# Fitting an antibody to a charged loop on a cyanobacterial GAF domain protein

A polar protein surface poses a chemical problem: water already satisfies its charges and exposed backbone, so a binder must compensate for the water it displaces. This site, on a GAF domain-containing protein from Cyanophyceae, combined an acidic loop with nearby lysines and small nonpolar patches.

Target sequence: MQLPAALETVFADNSEPDAIFQALLPALCNELQTDRCFLYLRNPHNQKGKVAYCWRRSAEIPDVTDSEWSKEPESLAAEDPLFSAALQAKPSVYVEDVETANPEVVNLAFERKHFGHRALIHAHLCEDDLLWGILQPCIFGKPRAWSESDRAIITELEQRLTPLAITYVKTVGM

Starting antibody Fv: VH: QVQLQQSDAELVKPGASVKISCKASGYSLTGVGVHWAKQKPEQGLEWIGYIRLSSGLTKYNEKFKGKATLTADKSSSTAYMQLNSLTSEDSAVYFCKREGSDHWGQGTTLTVSS VL: DIQMTQSPASLSVSVGETVTITCRASENVFYKLAWYQQKQGKSPQLLVYAADSLADGVPSRFSGSGSGTQYSLKINSLQSEDFGSYYCQHRYGRTPTFGGGTRLEIK

Co-folded model of the target and the binder:
Amino acid sequence: MQLPAALETVFADNSEPDAIFQALLPALCNELQTDRCFLYLRNPHNQKGKVAYCWRRSAEIPDVTDSEWSKEPESLAAEDPLFSAALQAKPSVYVEDVETANPEVVNLAFERKHFGHRALIHAHLCEDDLLWGILQPCIFGKPRAWSESDRAIITELEQRLTPLAITYVKTVGM
Amino acid sequence: QVQLQQSDAELVKPGASVKISCKASGYSLTGVGVHWAKQKPEQGLEWIGYIRLSSGLTKYNEKFKGKATLTADKSSSTAYMQLNSLTSEDSAVYFCKREGSDHWGQGTTLTVSS
Amino acid sequence: DIQMTQSPASLSVSVGETVTITCRASENVFYKLAWYQQKQGKSPQLLVYAADSLADGVPSRFSGSGSGTQYSLKINSLQSEDFGSYYCQHRYGRTPTFGGGTRLEIK
């Protein structure tokens, strides 16, 4: 048992991916003290995806949930280095401050246009070098140093969520 | 290939209710959502609502709360939309659409006439 | 719910002309804007998603643009098969709504 109790309870109380995803995001944001968390889900075999789940601490924070599955734009990996790293099944990326991050890791203009994050975790849900999802907790307005405890939580969640993401995506028949 | 088959056209009297079905042919809707839209002649599309078949989760356009009720039968991969207290303003073509694809039903024409 | 205001409501144009249709959202939709084409008696068909990405099989004479609350669909060198109705739809949040539509007719 490696997750904080509140997060373990999410998995103990729920078995269906949909229920787990809905309960996880607010619990994770409370545990990490983040402002928003969203879960991007995709099928690597046809490149259709969406932000399927989003939790935000207040109504002023945009809800980035997509209403539809759609094919990922062909230009997306070129415009968003974080997405490119995820597609290549590279390790998860911890961004302490998007405004001072290496431009090869974070495209600041892209981030400002689409999300507005100041700090974020780009957690990659990968199996056999295929990307099935991205879990993205974030903070607005100020930078954040991501602790060893934060990283340990995210690493464990990557392992637990990946099979659930695969099951979910396959069940929806994308 | 995925096909969505909607129930046949309906001619009904004011005050009645109708239930329109949307069934996947040759494929399952289990685990996906279905959107519903209304289109009156010579007018635009209006989004009515959405139902996720796996959980029964629904979302409605505020304009259609009380008018439309979305349900699903997961075992038969069929989504349903019930329209209540029909008036001539409900005469329209109603479409269903599979979440995550550009697969639309053929449309169901509803005519409310006395 | 986010209100979508689409203009013009109708256009009468000739083959070969260039057409621009606009769509304004009541609040930022963050590039999550789709355009549909609908022929009379048919179901809508997706043209553009994510504001500027063409759906599979859509001719390059179609293009989408915009950001924030303002989006446009442009049709260059209009062809006879392009006549019909056009709709924008936002896909931001859980309650997607359509614009009022634009009927494109032969002059």

All structures and binding effects described here were computed, and none was measured. Numbering is sequential along each chain. Antibody residues are labelled heavy or light, and all others belong to the target. Each design was made from, and compared with, the best so far, called the baseline.

## Design 1: heavy p.Tyr27Phe/p.Gly100Glu, light p.Phe30Leu/p.Thr95Ser

Heavy Gly100, in CDR-H3, hydrogen-bonded through its backbone to Lys48 and Glu68. Light Phe30 rested against Pro62, light Thr95 grazed Ser67, and heavy Tyr27 had no consistent partner.

Together, the replacements were predicted to impair binding severely, and no reliable complex emerged. Glutamate may have crowded the glycine's position and repelled Glu68, although its effect was not isolated.

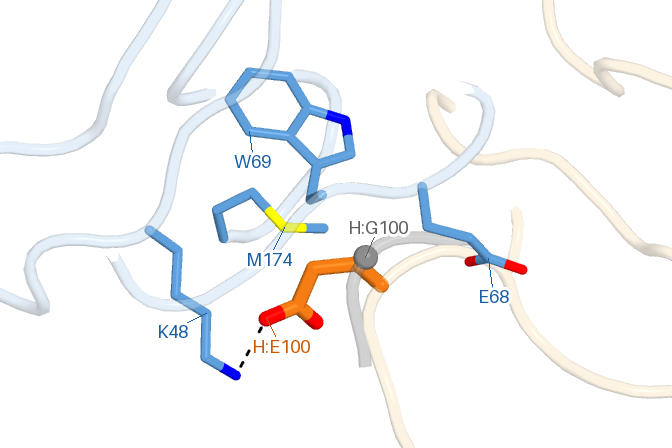
Heavy p.Gly100Glu is shown with the old residue gray, the new one orange, and target Lys48, Glu68, Trp69 and Met174 blue. These views use one predicted model apiece and draw its polar contacts as dashes; the text counts only contacts that most of the models share.

## Design 2: heavy p.His35Met/p.Glu99Tyr

Heavy His35, in CDR-H1, hydrogen-bonded to Glu68 and the Ser67 backbone. Heavy Glu99, in CDR-H3, formed a salt bridge with Lys50 and both packed against and hydrogen-bonded to Trp69.

This pair was predicted to be highly damaging. The binding geometry was left uncertain, but lost polar pairing is a plausible cause: methionine cannot reproduce histidine's hydrogen bonds, and tyrosine offers lysine no opposite charge.

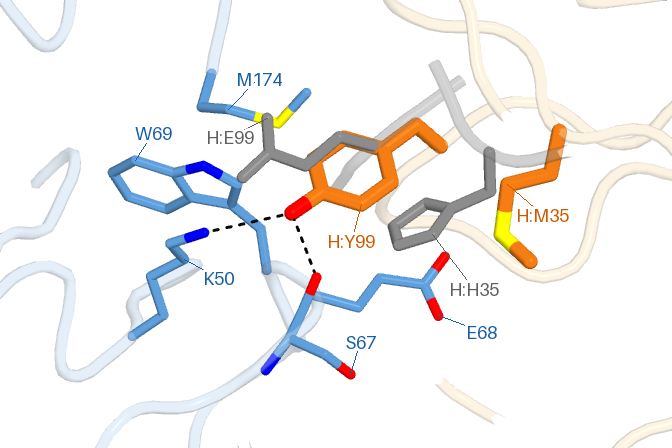
Heavy p.His35Met/p.Glu99Tyr appears beside target Lys50, Ser67, Glu68 and Trp69.

## Design 3: light p.Arg91Lys/p.Pro96Val

In CDR-L3, light Arg91 lay against Glu68 and bonded backbone to backbone with Ser67, which light Pro96 also touched.

The changes were expected to reduce affinity. Lysine gained a salt bridge to Glu68 but lost the backbone bond, and valine scarcely reached Ser67. Hydrogen bonds from heavy Glu99 to Trp69 and light Lys32 to Val64 also disappeared. The new charge pair apparently could not repay these losses.

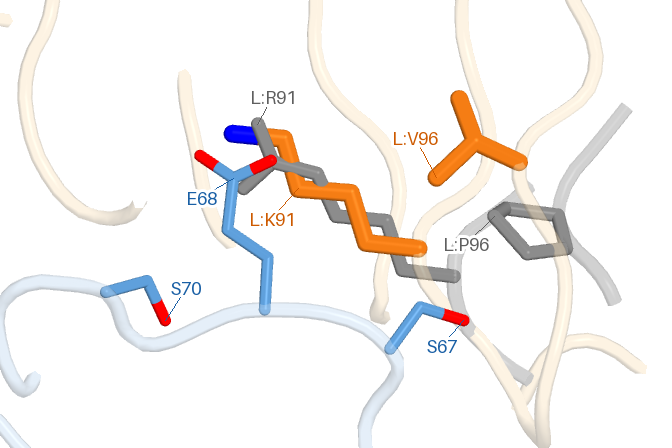
Light p.Arg91Lys/p.Pro96Val is drawn with target Ser67, Glu68 and Ser70.

## Design 4: heavy p.Arg98Lys, light p.Phe30Ile

Heavy Arg98, in CDR-H3, hydrogen-bonded to the backbone of Val172 and Gly173, while light Phe30, in CDR-L1, covered Pro62.

The replacements were predicted to destabilize the complex. Lysine only brushed Glu68 and Val172, and isoleucine settled against His114. Arginine's broad guanidinium group may reach backbone carbonyls that lysine cannot, though the light-chain change could also have contributed.

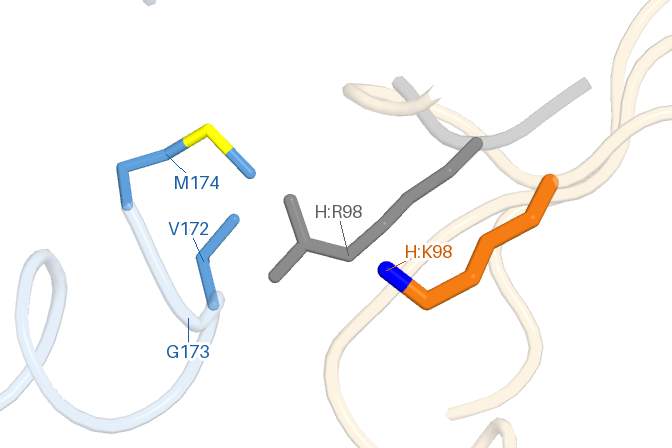
Heavy p.Arg98Lys is shown near target Val172, Gly173 and Met174.

## Design 5: light p.Phe30Leu/p.Pro96Glu

Light Phe30 and light Pro96 contacted the acidic loop at Pro62 and Ser67, respectively.

Leucine and glutamate were predicted to be tolerated, leaving the baseline unchanged. Leucine made only glancing contact with Pro62 and Val64. Glutamate hydrogen-bonded to Ser67 but pressed against the similarly charged Glu68, so gain and penalty may have cancelled.

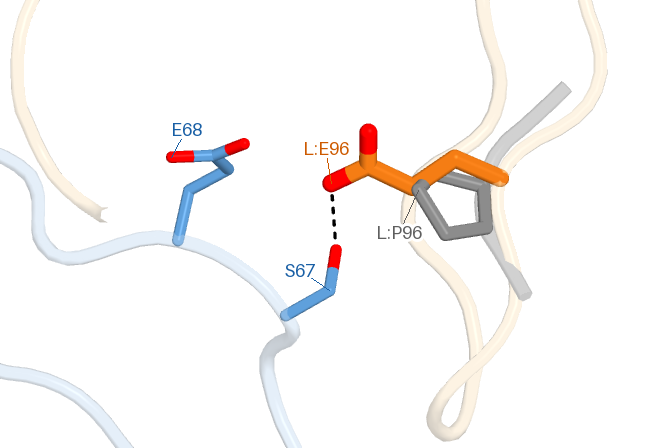
Light p.Pro96Glu appears with target Ser67 and Glu68.

## Design 6: heavy p.Arg98His, light p.Pro96Tyr

Aromatic rings replaced heavy Arg98, which held the backbone of Val172 and Gly173, and light Pro96, which sat against Ser67.

This design was predicted to impair binding. Histidine lost the arginine's bonds, and light Lys32 lost its bond to Val64. Tyrosine hydrogen-bonded to Glu68, and its neighbours gained contacts with Thr65 and Ser67. As in design 4, losing heavy Arg98 was a likely cost.

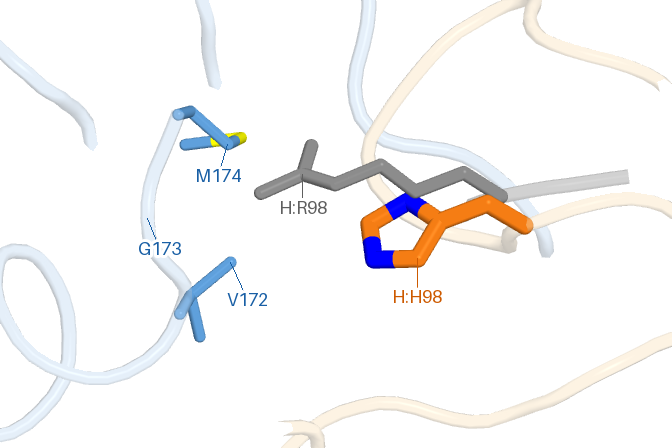
Heavy p.Arg98His is drawn beside target Val172, Gly173 and Met174.

## Design 7: heavy p.Gly100Glu, light p.Tyr49Ala

The heavy Gly100 backbone engaged Lys48 and Glu68. Light Tyr49, a framework residue, lay along Lys71 and hydrogen-bonded to its backbone.

The combination was expected to reduce affinity sharply, and its placement could not be trusted. Both designs carrying heavy Glu100 fared this way, suggesting a need for glycine, although stripping away the tyrosine ring could also have been costly.

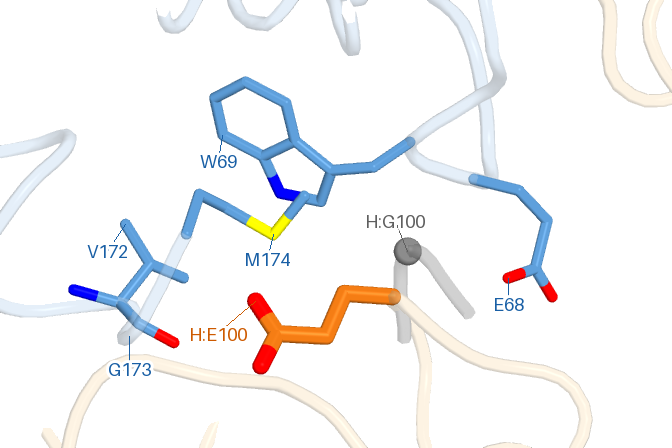
Heavy p.Gly100Glu is shown among target Glu68, Trp69, Val172 and Met174.

## Design 8: heavy p.Ser101Glu, light p.Arg94Gln

Both original residues were peripheral. Heavy Ser101, in CDR-H3, skimmed Lys48 and Glu68, and light Arg94, in CDR-L3, skimmed Cys54, Thr65 and Ser67.

The pair was predicted to improve binding and became the baseline. Glutamate formed a salt bridge with Lys48, while glutamine just reached Thr65. Adding a charge pair without sacrificing a firm contact probably helped, but the replacements were not tested separately.

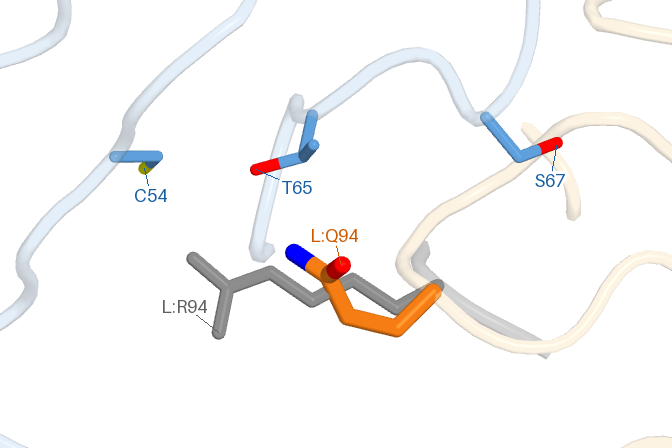
Light p.Arg94Gln appears near target Cys54, Thr65 and Ser67.

## Design 9: heavy p.Val32Ile, light p.Arg91Asn

Heavy Val32, in CDR-H1, lightly touched Val172. Light Arg91 held Ser67 through its backbone and leaned on Glu68.

These changes were predicted to destabilize the complex greatly. Isoleucine met Val172 and asparagine stayed against Glu68, but the antibody shifted. Light position 91 released Ser67, and heavy Gly100 and Glu101 released Lys48. Since lysine also lost the Ser67 bond, arginine's side chain may help position its own backbone.

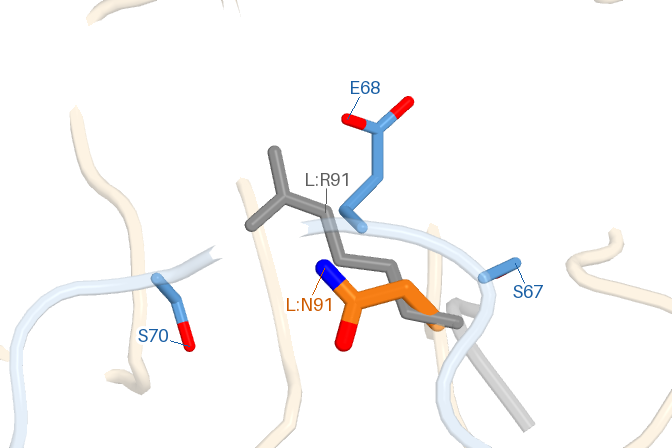
Light p.Arg91Asn is shown with target Ser67, Glu68 and Ser70.

## Design 10: heavy p.Gly31Gln, light p.Tyr31Arg/p.Lys32Met/p.Gly93Arg

Heavy Gly31 grazed Thr171 and Val172. In CDR-L1, light Tyr31 lay against Lys113 and His114, and light Lys32 bonded to Asp66 and the Val64 backbone. Light Gly93 paired backbones with Thr65 and Ser67.

The set was predicted to be roughly neutral and was not kept. In a shifted complex, light Arg93 took over the Asp66 salt bridge, light Met32 met Ser70, and heavy Gln31 met Thr171. These gains may have offset the disengagement of light Arg31 and the loss of bonds to Lys48.

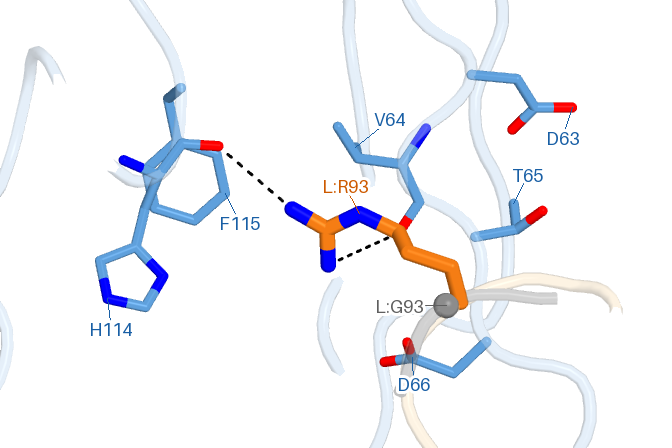
Light p.Gly93Arg is shown near target Val64, Thr65, Asp66 and His114, with the old binder superimposed on the new pose.

## Design 11: light p.Lys32Arg

Light Lys32 packed against Val64 and Asp66, hydrogen-bonding to the former's backbone and forming a salt bridge with the latter.

Arginine was expected to reduce affinity. It preserved the polar interactions but lost the Val64 packing, while heavy Arg52 gained a salt bridge to Asp18. These contacts did not clearly explain the decline.

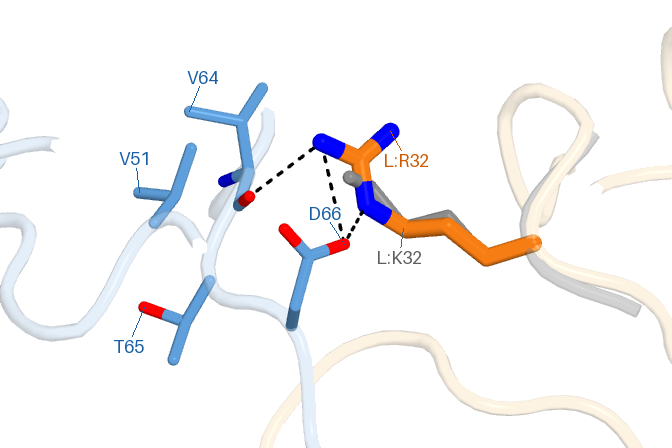
Light p.Lys32Arg appears beside target Val51, Val64, Thr65 and Asp66.

## Design 12: heavy p.Arg52Tyr, light p.Tyr49Ser/p.Ser53Asp/p.Pro96Val

Heavy Arg52, in CDR-H2, sat near the likewise positive Lys50. Light Tyr49 spanned Ser70, Lys71 and Pro73, light Ser53 in CDR-L2 brushed Pro73, and light Pro96 contacted Ser67.

The replacements were predicted to be severely damaging. The antibody moved, with the new tyrosine against Asp18 and Tyr168 and the aspartate against Lys71. Light Ser49 found no steady partner, and valine hardly touched Ser67. Alongside design 7, this suggested that small residues could not substitute for light Tyr49, though neither design isolated it.

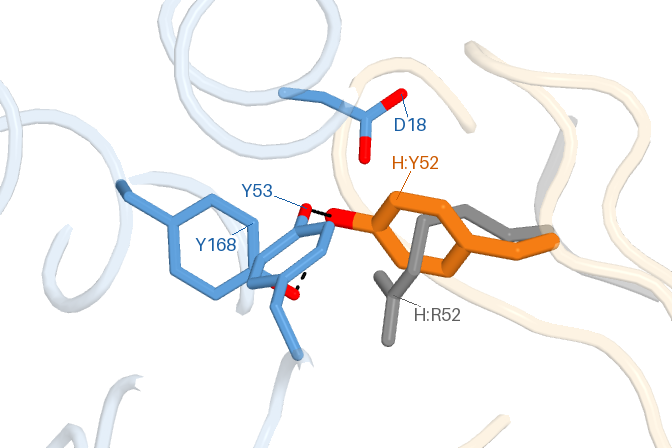
Heavy p.Arg52Tyr is drawn with target Asp18, Tyr53 and Tyr168, with the old binder overlaid on the new pose.

## Design 13: heavy p.Val32Phe

Heavy Val32 made only marginal contact with Val172.

Phenylalanine was predicted to be tolerated, and the baseline stood. The larger ring merely skimmed Thr171 and Val172, suggesting that this position had spare room but little surface to bury.

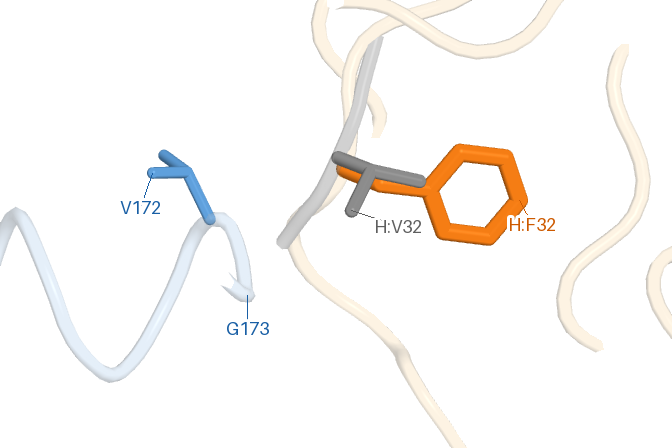
Heavy p.Val32Phe is shown beside target Val172 and Gly173.

## Design 14: heavy p.Gly31Ser, light p.Phe30Asn/p.Tyr49Lys/p.Tyr92His

Heavy Gly31 bordered Thr171 and Val172. Light Phe30 contacted Pro62, light Tyr49 covered Ser70, Lys71 and Pro73, and light Tyr92 lay against Asp63 and hydrogen-bonded to its backbone.

This combination was predicted to impair binding greatly and gave no dependable structure. Exchanging several broad aromatic surfaces for more polar groups probably removed too much packing.

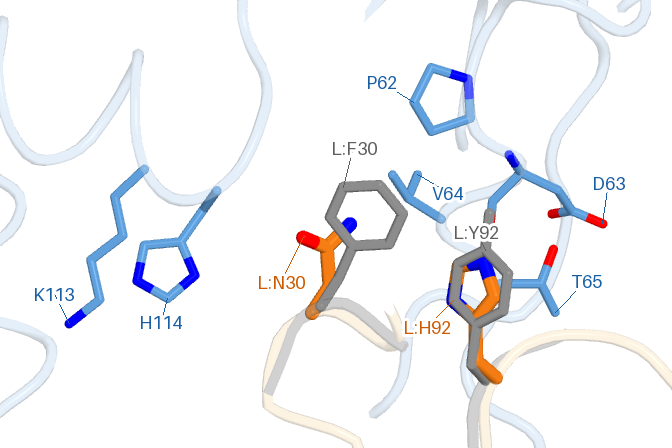
Light p.Phe30Asn/p.Tyr92His is overlaid on the earlier design's pose, near target Pro62, Asp63, Val64 and His114.

## Design 15: heavy p.Gly31Ser, light p.Tyr31Arg

Heavy Gly31 lay at the edge of Thr171 and Val172, while light Tyr31 rested on Lys113 and His114.

The pair was predicted to destabilize the complex. Serine gained contact with Val172, but arginine traded the ring's packing for a positive charge near Lys113. That trade was probably unfavorable, and the rearrangement in design 10 may have masked its cost.

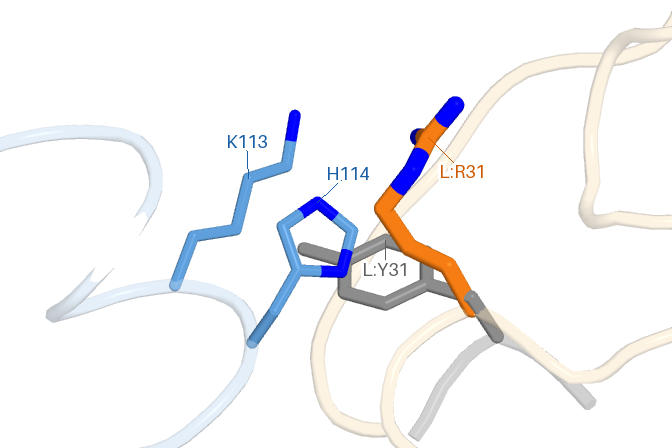
Light p.Tyr31Arg appears with target Lys113 and His114.

## Design 16: light p.Pro96Thr

Light Pro96 set its ring against Ser67.

Threonine was expected to enhance affinity and joined the baseline. It scarcely touched Ser67 itself, but the neighbouring light Thr95 gained a backbone hydrogen bond to that residue. The loop may have settled into a better shape. Removing proline was no guarantee, since designs with valine, glutamate or tyrosine here had not improved, although all carried other changes.

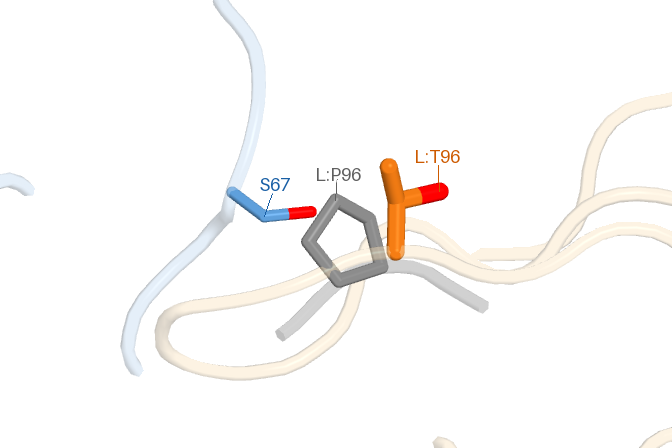
Light p.Pro96Thr is drawn beside target Ser67.

## Design 17: heavy p.Ser28Thr/p.Val32Phe, light p.Phe30Leu/p.Lys32Arg

In this baseline, heavy Ser28 had no stable partner and heavy Val32 contacted Gly173. Light Phe30 lay on Pro62, and light Lys32 held Val64 and Asp66.

The combination was predicted to be advantageous and became the baseline. Light Arg32 kept the lysine's interactions and added a hydrogen bond to the Thr65 backbone. Heavy Gly31 paired backbones with Thr171, and light Tyr49 gained packing against Ser70. The other new side chains made little or no contact. Because arginine alone had been unfavorable, the benefit probably depended on context, perhaps including light Thr96.

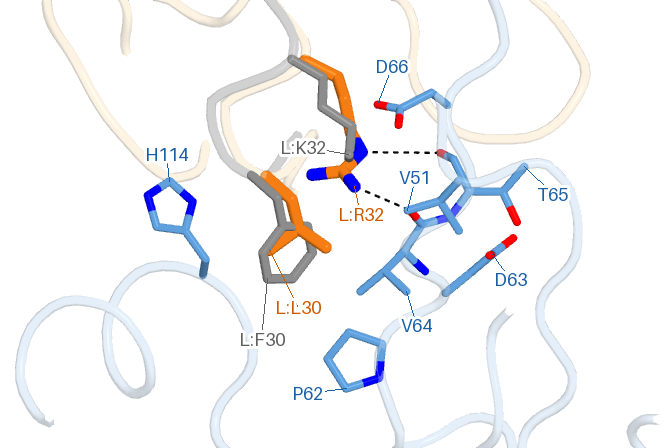
Light p.Phe30Leu/p.Lys32Arg is shown with target Pro62, Val64, Thr65 and Asp66.

## The resulting antibody

Design 17 was the best overall and was predicted to improve binding greatly over the start. It carried heavy p.Ser28Thr/p.Val32Phe/p.Ser101Glu and light p.Phe30Leu/p.Lys32Arg/p.Arg94Gln/p.Pro96Thr.

Final sequence: VH: QVQLQQSDAELVKPGASVKISCKASGYTLTGFGVHWAKQKPEQGLEWIGYIRLSSGLTKYNEKFKGKATLTADKSSSTAYMQLNSLTSEDSAVYFCKREGEDHWGQGTTLTVSS VL: DIQMTQSPASLSVSVGETVTITCRASENVLYRLAWYQQKQGKSPQLLVYAADSLADGVPSRFSGSGSGTQYSLKINSLQSEDFGSYYCQHRYGQTTTFGGGTRLEIK

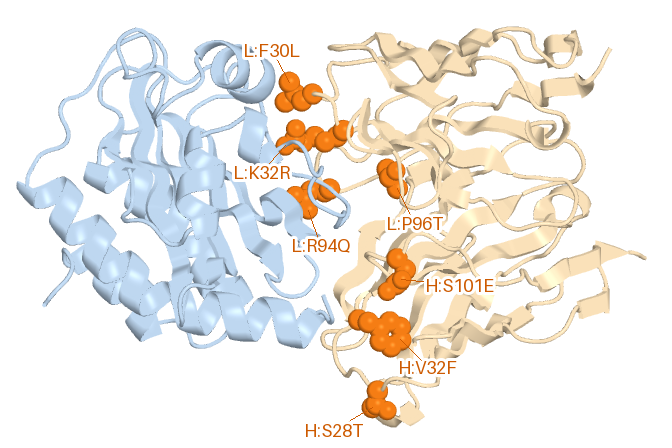
The whole final complex is shown with the target pale blue, the binder pale orange, and side chains that differ from the start as orange spheres.

## What this target wants from a binder

The predictions favored hydrogen bonding along the target loop from Asp63 to Ser67, largely to its backbone. Light Arg91, Gly93 and Thr95 contributed their own backbones, supported by light Tyr92, with threonine preferred at light 96. A positive side chain at light 32 suited Asp66, with the choice of lysine or arginine depending on context. On either side, light Tyr31 and Tyr49 supplied aromatic packing.

On the heavy chain, the predictions favored matched charges, with Lys97 facing target Glu68 and Glu99 facing target Lys50. They also favored heavy Arg98 for the Gly173 backbone and heavy Gly100 for close approach to Lys48 and Glu68. Heavy Glu101 was retained, but its salt bridge did not persist in the final model.

Heavy 32 and light 30 accepted some hydrophobic variation. The predictions argued against enlarging heavy Gly100, replacing heavy Arg98, heavy Glu99 or light Arg91, removing the light Tyr49 ring, or placing positive charge beside Lys113. Those warnings came from combined replacements, so each remains an inference.